Nanobody designs against a DUF2384 domain-containing protein

The target is a DUF2384 domain-containing protein from a Gammaproteobacteria bacterium.

Target sequence: MSANLMQVLGGRQVFGARAHRVDLLAEIERGLPIKAYERVAHTLALSPDEEDRLLQVSLRTRARWKRRSRLDPAVSDRVARLARILALAEEVLEDRSHAVGWLREPSESLGGRRPLEVLATDAGAEKVSNLLYQMEYGLYA

Starting nanobody, numbered sequentially rather than by an antibody scheme: QVQLVESGGALVQPGGSLRLSCAASGFTDDDIQMRWYRQAPGKEREWVAGMALSISVTSYEDSVKGRFTISRDDARNTVYLQMNSLKPEDTAVYYCNVDDDKEYWGQGTQVTVSS

Structure prediction before any mutation:
């Protein structure tokens, strides 16, 4: 369903040759690889302020776990949230550049806020998902 | 091994323009973000702009939106920062950065905006 959540998180380059066997629920609970965070943040062109606001990762926090191989579980859950939305946007818009652009453009349906801005919460992510489904099935462009 | 070299910094009058370059060597990874930071005297280094290299999506700090534009020359593996309508508060050392497995920084290039 997602345009491949695993691929948004980095696929084989992050999880190795056994990426197709990875239990993502277990990985999120244990902590995603830091490379998964980097892949998502870099693809979305997140600023440091956006990383802090959306993922609750400050510059100090990044310095600390960049000496490690895995994220804290709470950060992993928030990365997975962004990744799921990006995967859905890619599927609906059929182009990664267009998907990221859409996430970063003001939306009238969100009161002028960018879809990316509301992804700090599950409620915001649900609203964005609903907009994407409406675009795909409602066909109102 | 990734190496980053900034150039183009200069002394310019308020309202002027400059184009900074960040020449990169040793990286061809499409899944990274190239960022510009700056550090004014006595202040913390601050983020200015970024580009997701594989898809050329850009983001900007609010105070530079509309004045600064980041772009890339794929043939030369170079990222640019076009800085227009410069103000005295833009005075800083400007750094390009890639943060992947390791943090890679250039040496910095000085931009001074003064009458």
């Amino acid at each position: 369903m997602s345009a491949n959540l695993m691929q948004v998180l980095g696929g084989r380059q992050v999880f190795g040759a056994r990426a197709h066997r990875v239990d993502l629920l277990a990985e999120i609970e244990r902590g995603l690889p830091i490379k998964a965070y980097e892949r998502v943040a870099h693809t979305l062109a997140l600023s440091p302020d956006e990383e802090d606001r959306l993922l609750q990762v400050s510059l100090r926090t990044r310095a600390r776990w960049k000496r490690r191989s895995r994220l804290d579980p709470a950060v992993s859950d928030r990365v997975a949230r962004l990744a799921r939305i990006l995967a859905l946007a890619e599927e609906v818009l059929e182009d990664r550049s267009h998907a990221v652009g859409w996430l970063r453009e003001p939306s009238e349906s969100l009161g002028g806020r960018r879809p990316l801005e509301v992804l700090a919460t599950d409620a915001g992510a649900e609203k964005v998902s609903n907009l994407l489904y409406q675009m795909e099935y409602g066909l109102y462009a | 091994q990734v190496q980053l070299v900034e150039s183009g910094g200069a002394l310019v009058q308020p309202g002027g323009s400059l184009r900074l370059s960040c020449a990169a060597s040793g990286f061809t990874d499409d899944d990274i973000q190239m960022r510009w930071y700056r550090q004014a005297p006595g202040k913390e280094r601050e983020w200015v702009a970024g580009m997701a290299l594989s898809i050329s999506v850009t983001s900007y700090e609010d105070s530079v939106k509309g004045r600064f534009t980041i772009s890339r020359d794929d043939a030369r593996n170079t990222v640019y920062l076009q800085m227009n309508s410069l103000k005295p508060e833009d005075t800083a050392v400007y750094y390009c950065n890639v943060d992947d497995d390791k943090e890679y920084w250039g040496q910095g290039t000085q931009v001074t905006v003064s009458s």

All structures and binding outcomes here are computed predictions, untested by experiment.

The first design changes the binder from V to H at position 57 in CDR2 and D to G at 100 in CDR3. V57 rests against target V100, while D100 forms a salt bridge with target K35 near the like-charged E38. Computationally, this binder compares very unfavorably with the starting baseline. No reliable pose emerges, possibly because a hydrophobic contact and a charge pair are disturbed together.

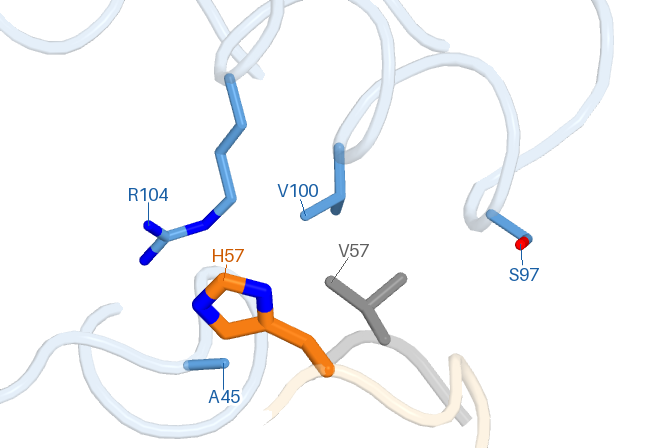
V to H at position 57, with the old side chain gray, the new one orange, and target A45, S97, V100 and R104 blue. Throughout, dashed lines are the polar contacts of just the one model drawn; only those that persist from model to model count as bonds in the text.

The next design makes Q to N at position 33 in CDR1 and D to L at 100. Q33 lies against target H42 and A45 and hydrogen bonds to the L46 backbone; D100 pairs with target K35. For predicted binding, the pair is highly detrimental, leaving the binder's placement uncertain. Asparagine may be too short to fill the site, and leucine cannot form a salt bridge.

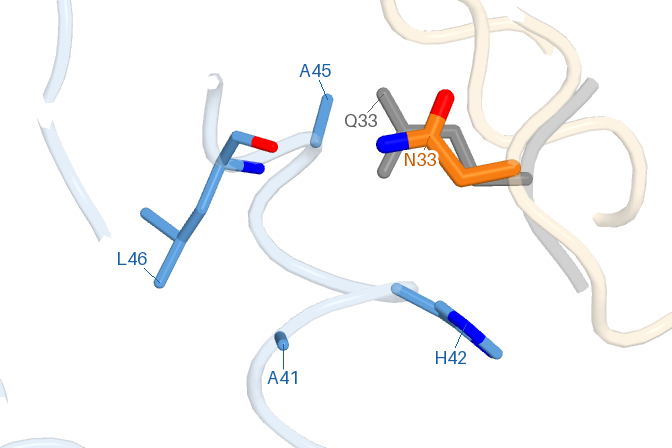
Q to N at position 33, beside target H42, A45 and L46.

Next come D to W at position 31, R to H at 35, V to E at 57 and S to W at 59. In CDR1, D31 pairs with target R39, and R35 with target E51. R35 and S59 hydrogen bond to the target backbone at L46 and A45, respectively, and V57 touches target V100. Relative to the baseline, the modelled interaction is much weaker. There is no dependable pose, though losing both salt bridges is a plausible cause.

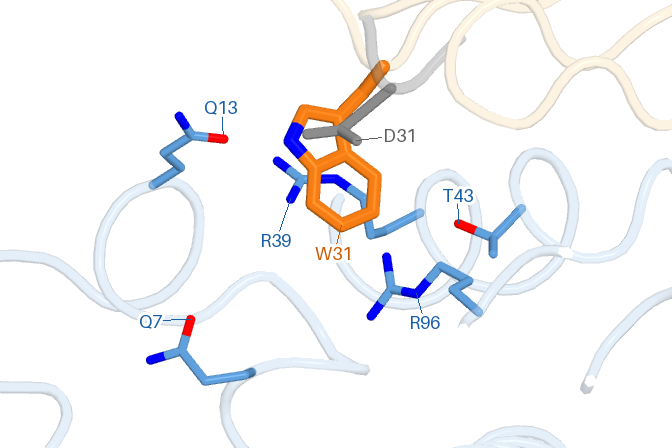
D to W at position 31, overlaid on the baseline pose near target R39, T43 and R96.

Another design combines D to K at position 31, R to K at 35, I to N at 55 and V to Q at 57. D31 and R35 pair with target R39 and E51, while I55 and V57 together cover target R96, S97 and V100. In the computation, it binds far less favorably than the baseline and finds no convincing position. Lysine at 31 may repel target R39, and the amides may suit the CDR2 patch poorly.

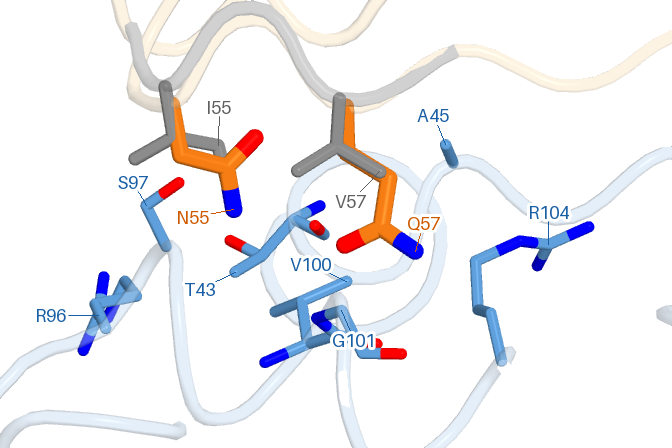
V to Q at position 57 and I to N at 55, overlaid on the baseline pose near target R96, S97 and V100.

The following mutations are I to D at position 32, S to N at 59, D to L at 99 and D to K at 101. I32 grazes target H42, and D101 grazes target K35 and E38. S59 bonds to the target A45 backbone, and the D99 backbone to target H42. Their predicted effect on binding is strongly detrimental. N59 adds hydrogen bonds to target E50 and R104, L99 meets target H42, and the K101 backbone bonds to target K35. However, D31 stops packing against target R39, and Q33 loses target A45 and L46, suggesting that the new bonds cannot offset a disturbed CDR1.

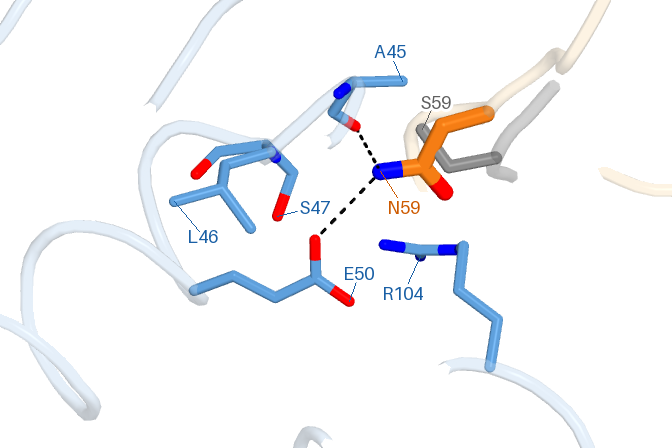
S to N at position 59, with target A45, E50 and R104.

The next pair is I to V at position 32 and D to G at 99. I32 brushes target H42, to which the D99 backbone hydrogen bonds. Against the baseline, the predicted interaction is weaker. Both new residues only skim that histidine, and binder R35 loses its bond to target L46. Glycine may leave CDR3 too flexible, although its effect is not isolated.

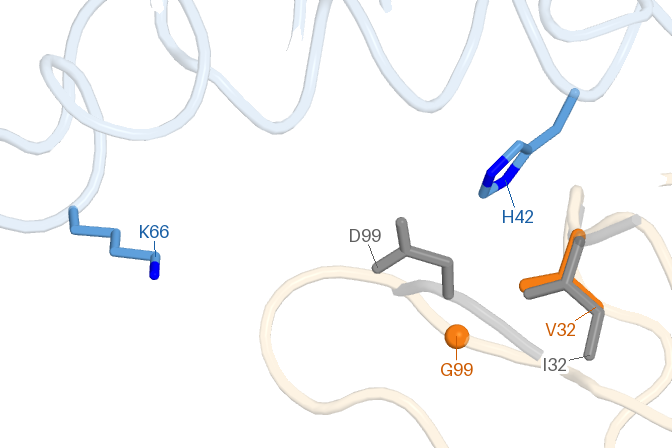
D to G at position 99 and I to V at 32, with target H42 and K66.

A further design carries D to E at position 31, Q to I at 33, D to Q at 99 and D to V at 100. The old residues engage target R39, the H42 to L46 stretch, H42 and K35, respectively. Computed binding compares very unfavorably with the baseline. With no trustworthy pose, the lost charge at 100 and the branching near the backbone at 33 are only suspects.

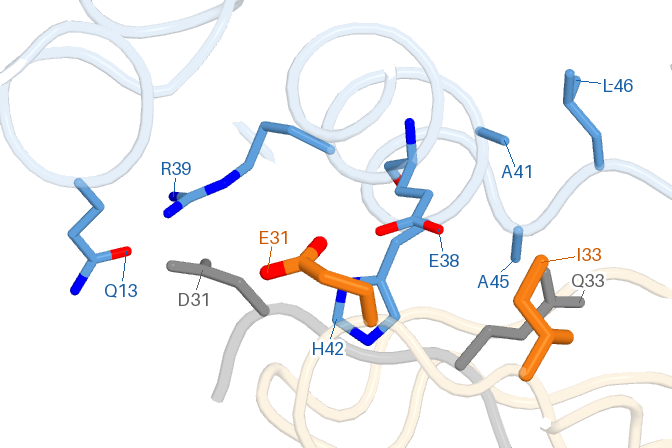
Q to I at position 33 and D to E at 31, with target R39, H42 and A45.

Next are I to T at position 55, V to G at 57, D to W at 99 and D to N at 101. I55 and V57 cover the patch around target V100, and both aspartates lie near target E38. As far as predicted binding goes, the set is neutral, and the baseline stays. T55 holds target R96 and S97, while G57 and N101 make only faint contact. W99 packs against target E38 and R62 and hydrogen bonds to the former, and binder D29 gains a salt bridge to target K35. These gains may balance the thinner CDR2 packing.

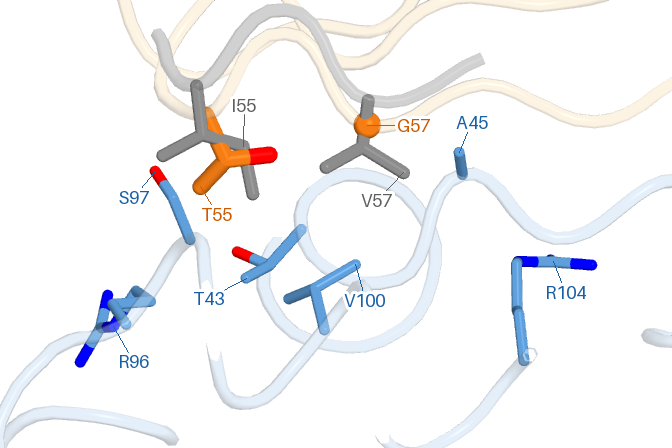
I to T at position 55 and V to G at 57, with target R96, S97 and V100.

Another pair is I to D at position 32 and D to E at 100. I32 lightly touches target H42, and D100 pairs with target K35. Relative to the baseline, the mutations weaken the modelled interaction. D32 still grazes the histidine, but binder D99 loses its bond to it. E100 gives up the salt bridge and sits near target E51, so keeping the charge is apparently not enough.

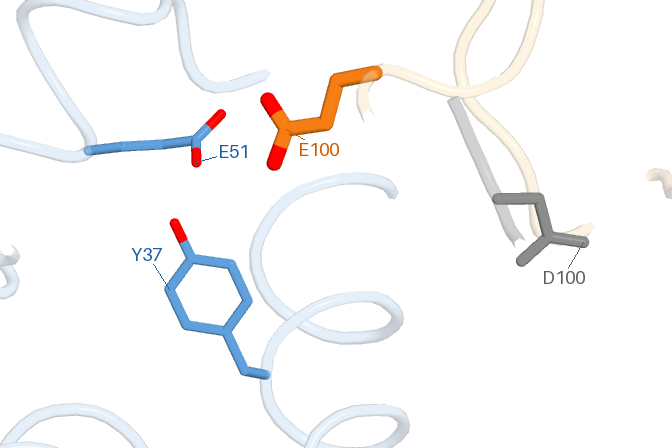
D to E at position 100, with the old binder overlaid on the new pose near target Y37 and E51.

The next design makes D to E at position 31 and S to A at 59. D31 forms a salt bridge with target R39, and S59 bonds to the target A45 backbone. Computationally, it binds more favorably than the baseline and replaces it. E31 still lies against target R39 without the bridge, and A59 makes little contact. Elsewhere, binder Y37 meets target P48 and D99 pairs with target R62, so the benefit may come from a small shift in seating.

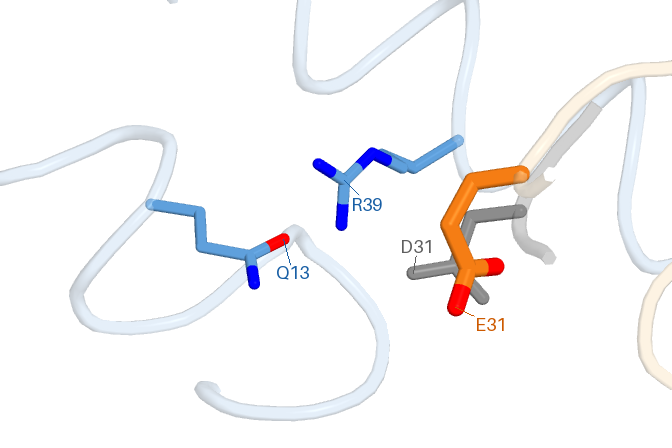
D to E at position 31, with target Q13 and R39.

On this baseline come D to Y at position 99 and K to D at 102. D99 now pairs with target R62 and K66 and bonds through its backbone to H42, while K102 grazes target K66. For predicted binding, the mutations are beneficial, and both carry forward. Y99 keeps the backbone bond and packs against target E38, D102 stays in light contact, and binder D29 gains a bridge to target K35. An aromatic ring probably suits the neighboring glutamate better than an acid does, and D102 may ease repulsion from target K66.

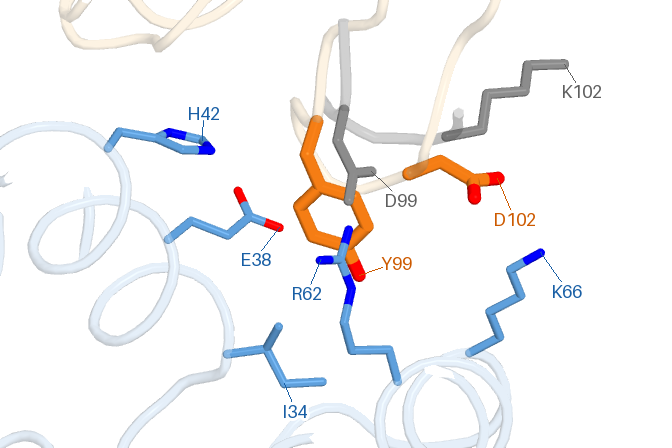
D to Y at position 99 and K to D at 102, with target E38, H42, R62 and K66.

The following design has I to L at position 32, Q to L at 33, M to L at 34 and D to G at 101. I32 skims target H42, Q33 contacts target H42, A45 and L46, and M34 has no lasting contact. D101 pairs with target K35 but lies near E38. The predicted interaction is stronger, making this the baseline. L33 keeps the packing without the hydrogen bond, while L32 and L34 gain no contacts. The G101 backbone bonds to target E38, and Y99 reaches target Y37. Nonpolar packing and reduced repulsion may outweigh the losses, which include E31 with target R96, I55 with target V100 and Y99 with target H42.

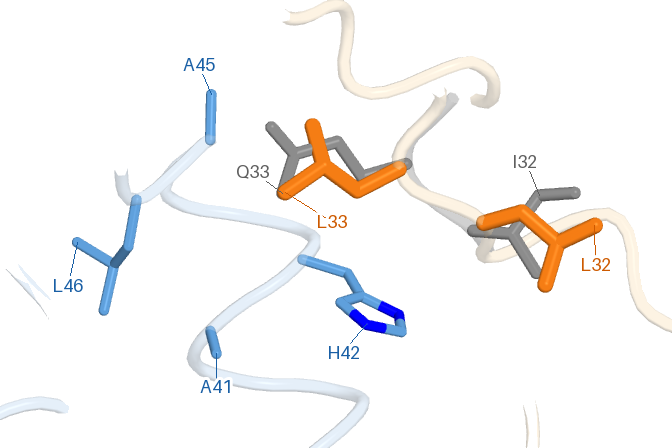
Q to L at position 33 and I to L at 32, with target H42, A45 and L46.

Next, CDR2 takes A to L at position 52 and S to D at 56. A52 sits against target T43, and S56 has no consistent partner. Computed binding is far less favorable than the baseline's, with no settled pose. Leucine may be too bulky for the space, though the added charge could also matter.

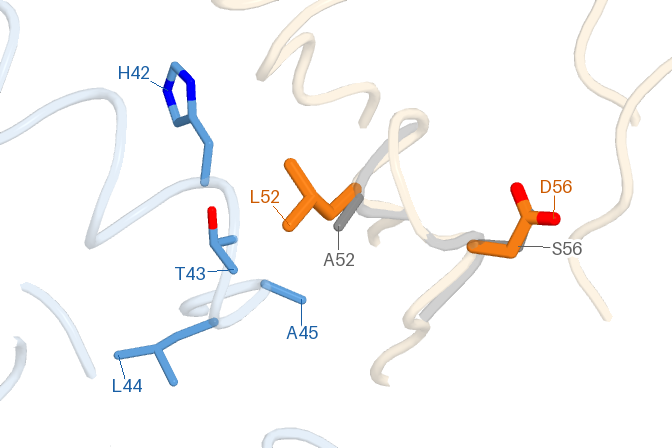
A to L at position 52 and S to D at 56, overlaid on the baseline pose near target H42, T43 and A45.

Another design combines E to S at position 31, L to I at 33, V to M at 57 and Y to D at 99. E31 contacts target R39 and H42, L33 target H42 and A45, V57 target S97 and V100, and Y99 target Y37, E38 and R62. The set is predicted to be highly detrimental to binding. No credible pose results, perhaps partly because an acid replaces the aromatic packing beside target E38.

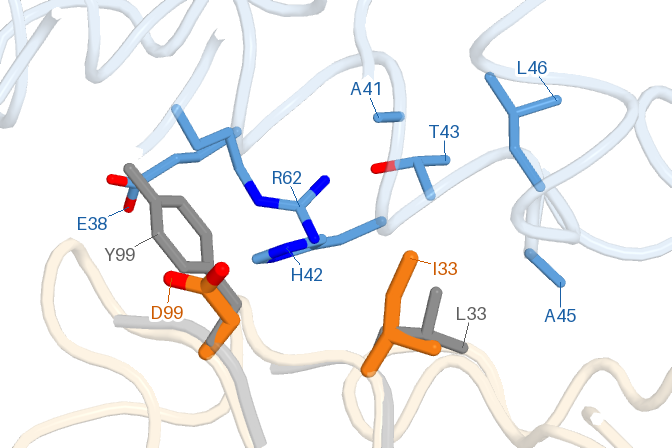
Y to D at position 99 and L to I at 33, overlaid on the baseline pose near target E38, H42, A45 and R62.

The next pair is L to H at position 33 and A to V at 52. L33 rests on target H42 and A45, and A52 on target T43. Relative to the baseline, the expected interaction is much weaker, and the binder cannot be placed reliably. Crowding at 52 is again plausible, as is a poor fit for histidine at 33.

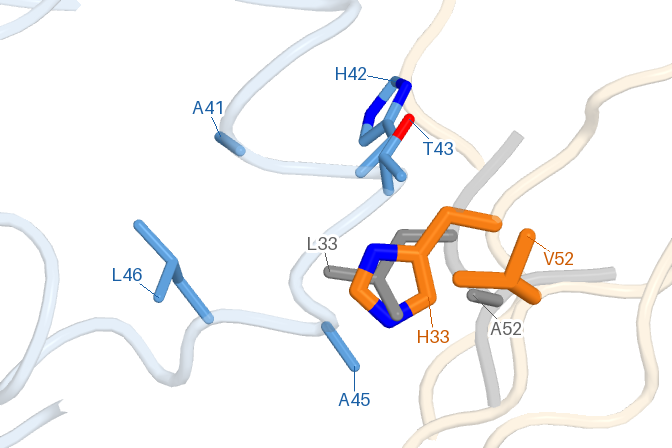
L to H at position 33 and A to V at 52, with target H42, T43 and A45.

The best design overall carries E31, L32, L33, L34, A59, Y99, G101 and D102. It is predicted to bind far better than the start, with a confidently modelled interface.

Final sequence: QVQLVESGGALVQPGGSLRLSCAASGFTDDELLLRWYRQAPGKEREWVAGMALSISVTAYEDSVKGRFTISRDDARNTVYLQMNSLKPEDTAVYYCNVYDGDEYWGQGTQVTVSS

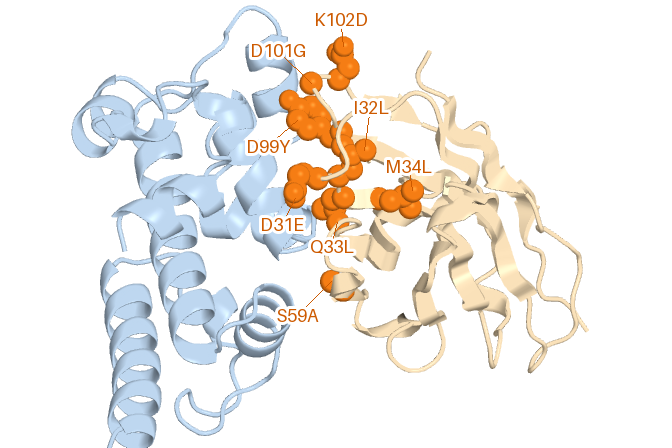
The final complex, with the target pale blue, the binder pale orange and the mutated side chains as orange spheres.

The predictions favor a binder that packs along target residues 37 to 48, with complementary charges around that patch. Because mutations always come in groups, each preference is an inference. The packing calls for leucine at 33 against target H42 and A45, a small alanine at 52 against target T43, and an aromatic residue, preferably tyrosine, at 99 against target Y37, E38 and R62. Binder framework residues Y37 and W47 cover target P48, while I55 and V57 cover target R96, S97 and V100.

Among charged residues, the models favor binder R35 facing target E51, and acids facing the target's basic side chains: D29, E31 and D100 toward K35 and R39, D102 toward K66, and E103 toward R62. They argue against enlarging position 52, replacing R35 or D100, placing aspartate at 32, or using asparagine, isoleucine or histidine at 33. Larger or polar residues at 57 also appear only in poorer designs, whereas the side-chain hydrogen bonds at 33 and 59 seem dispensable.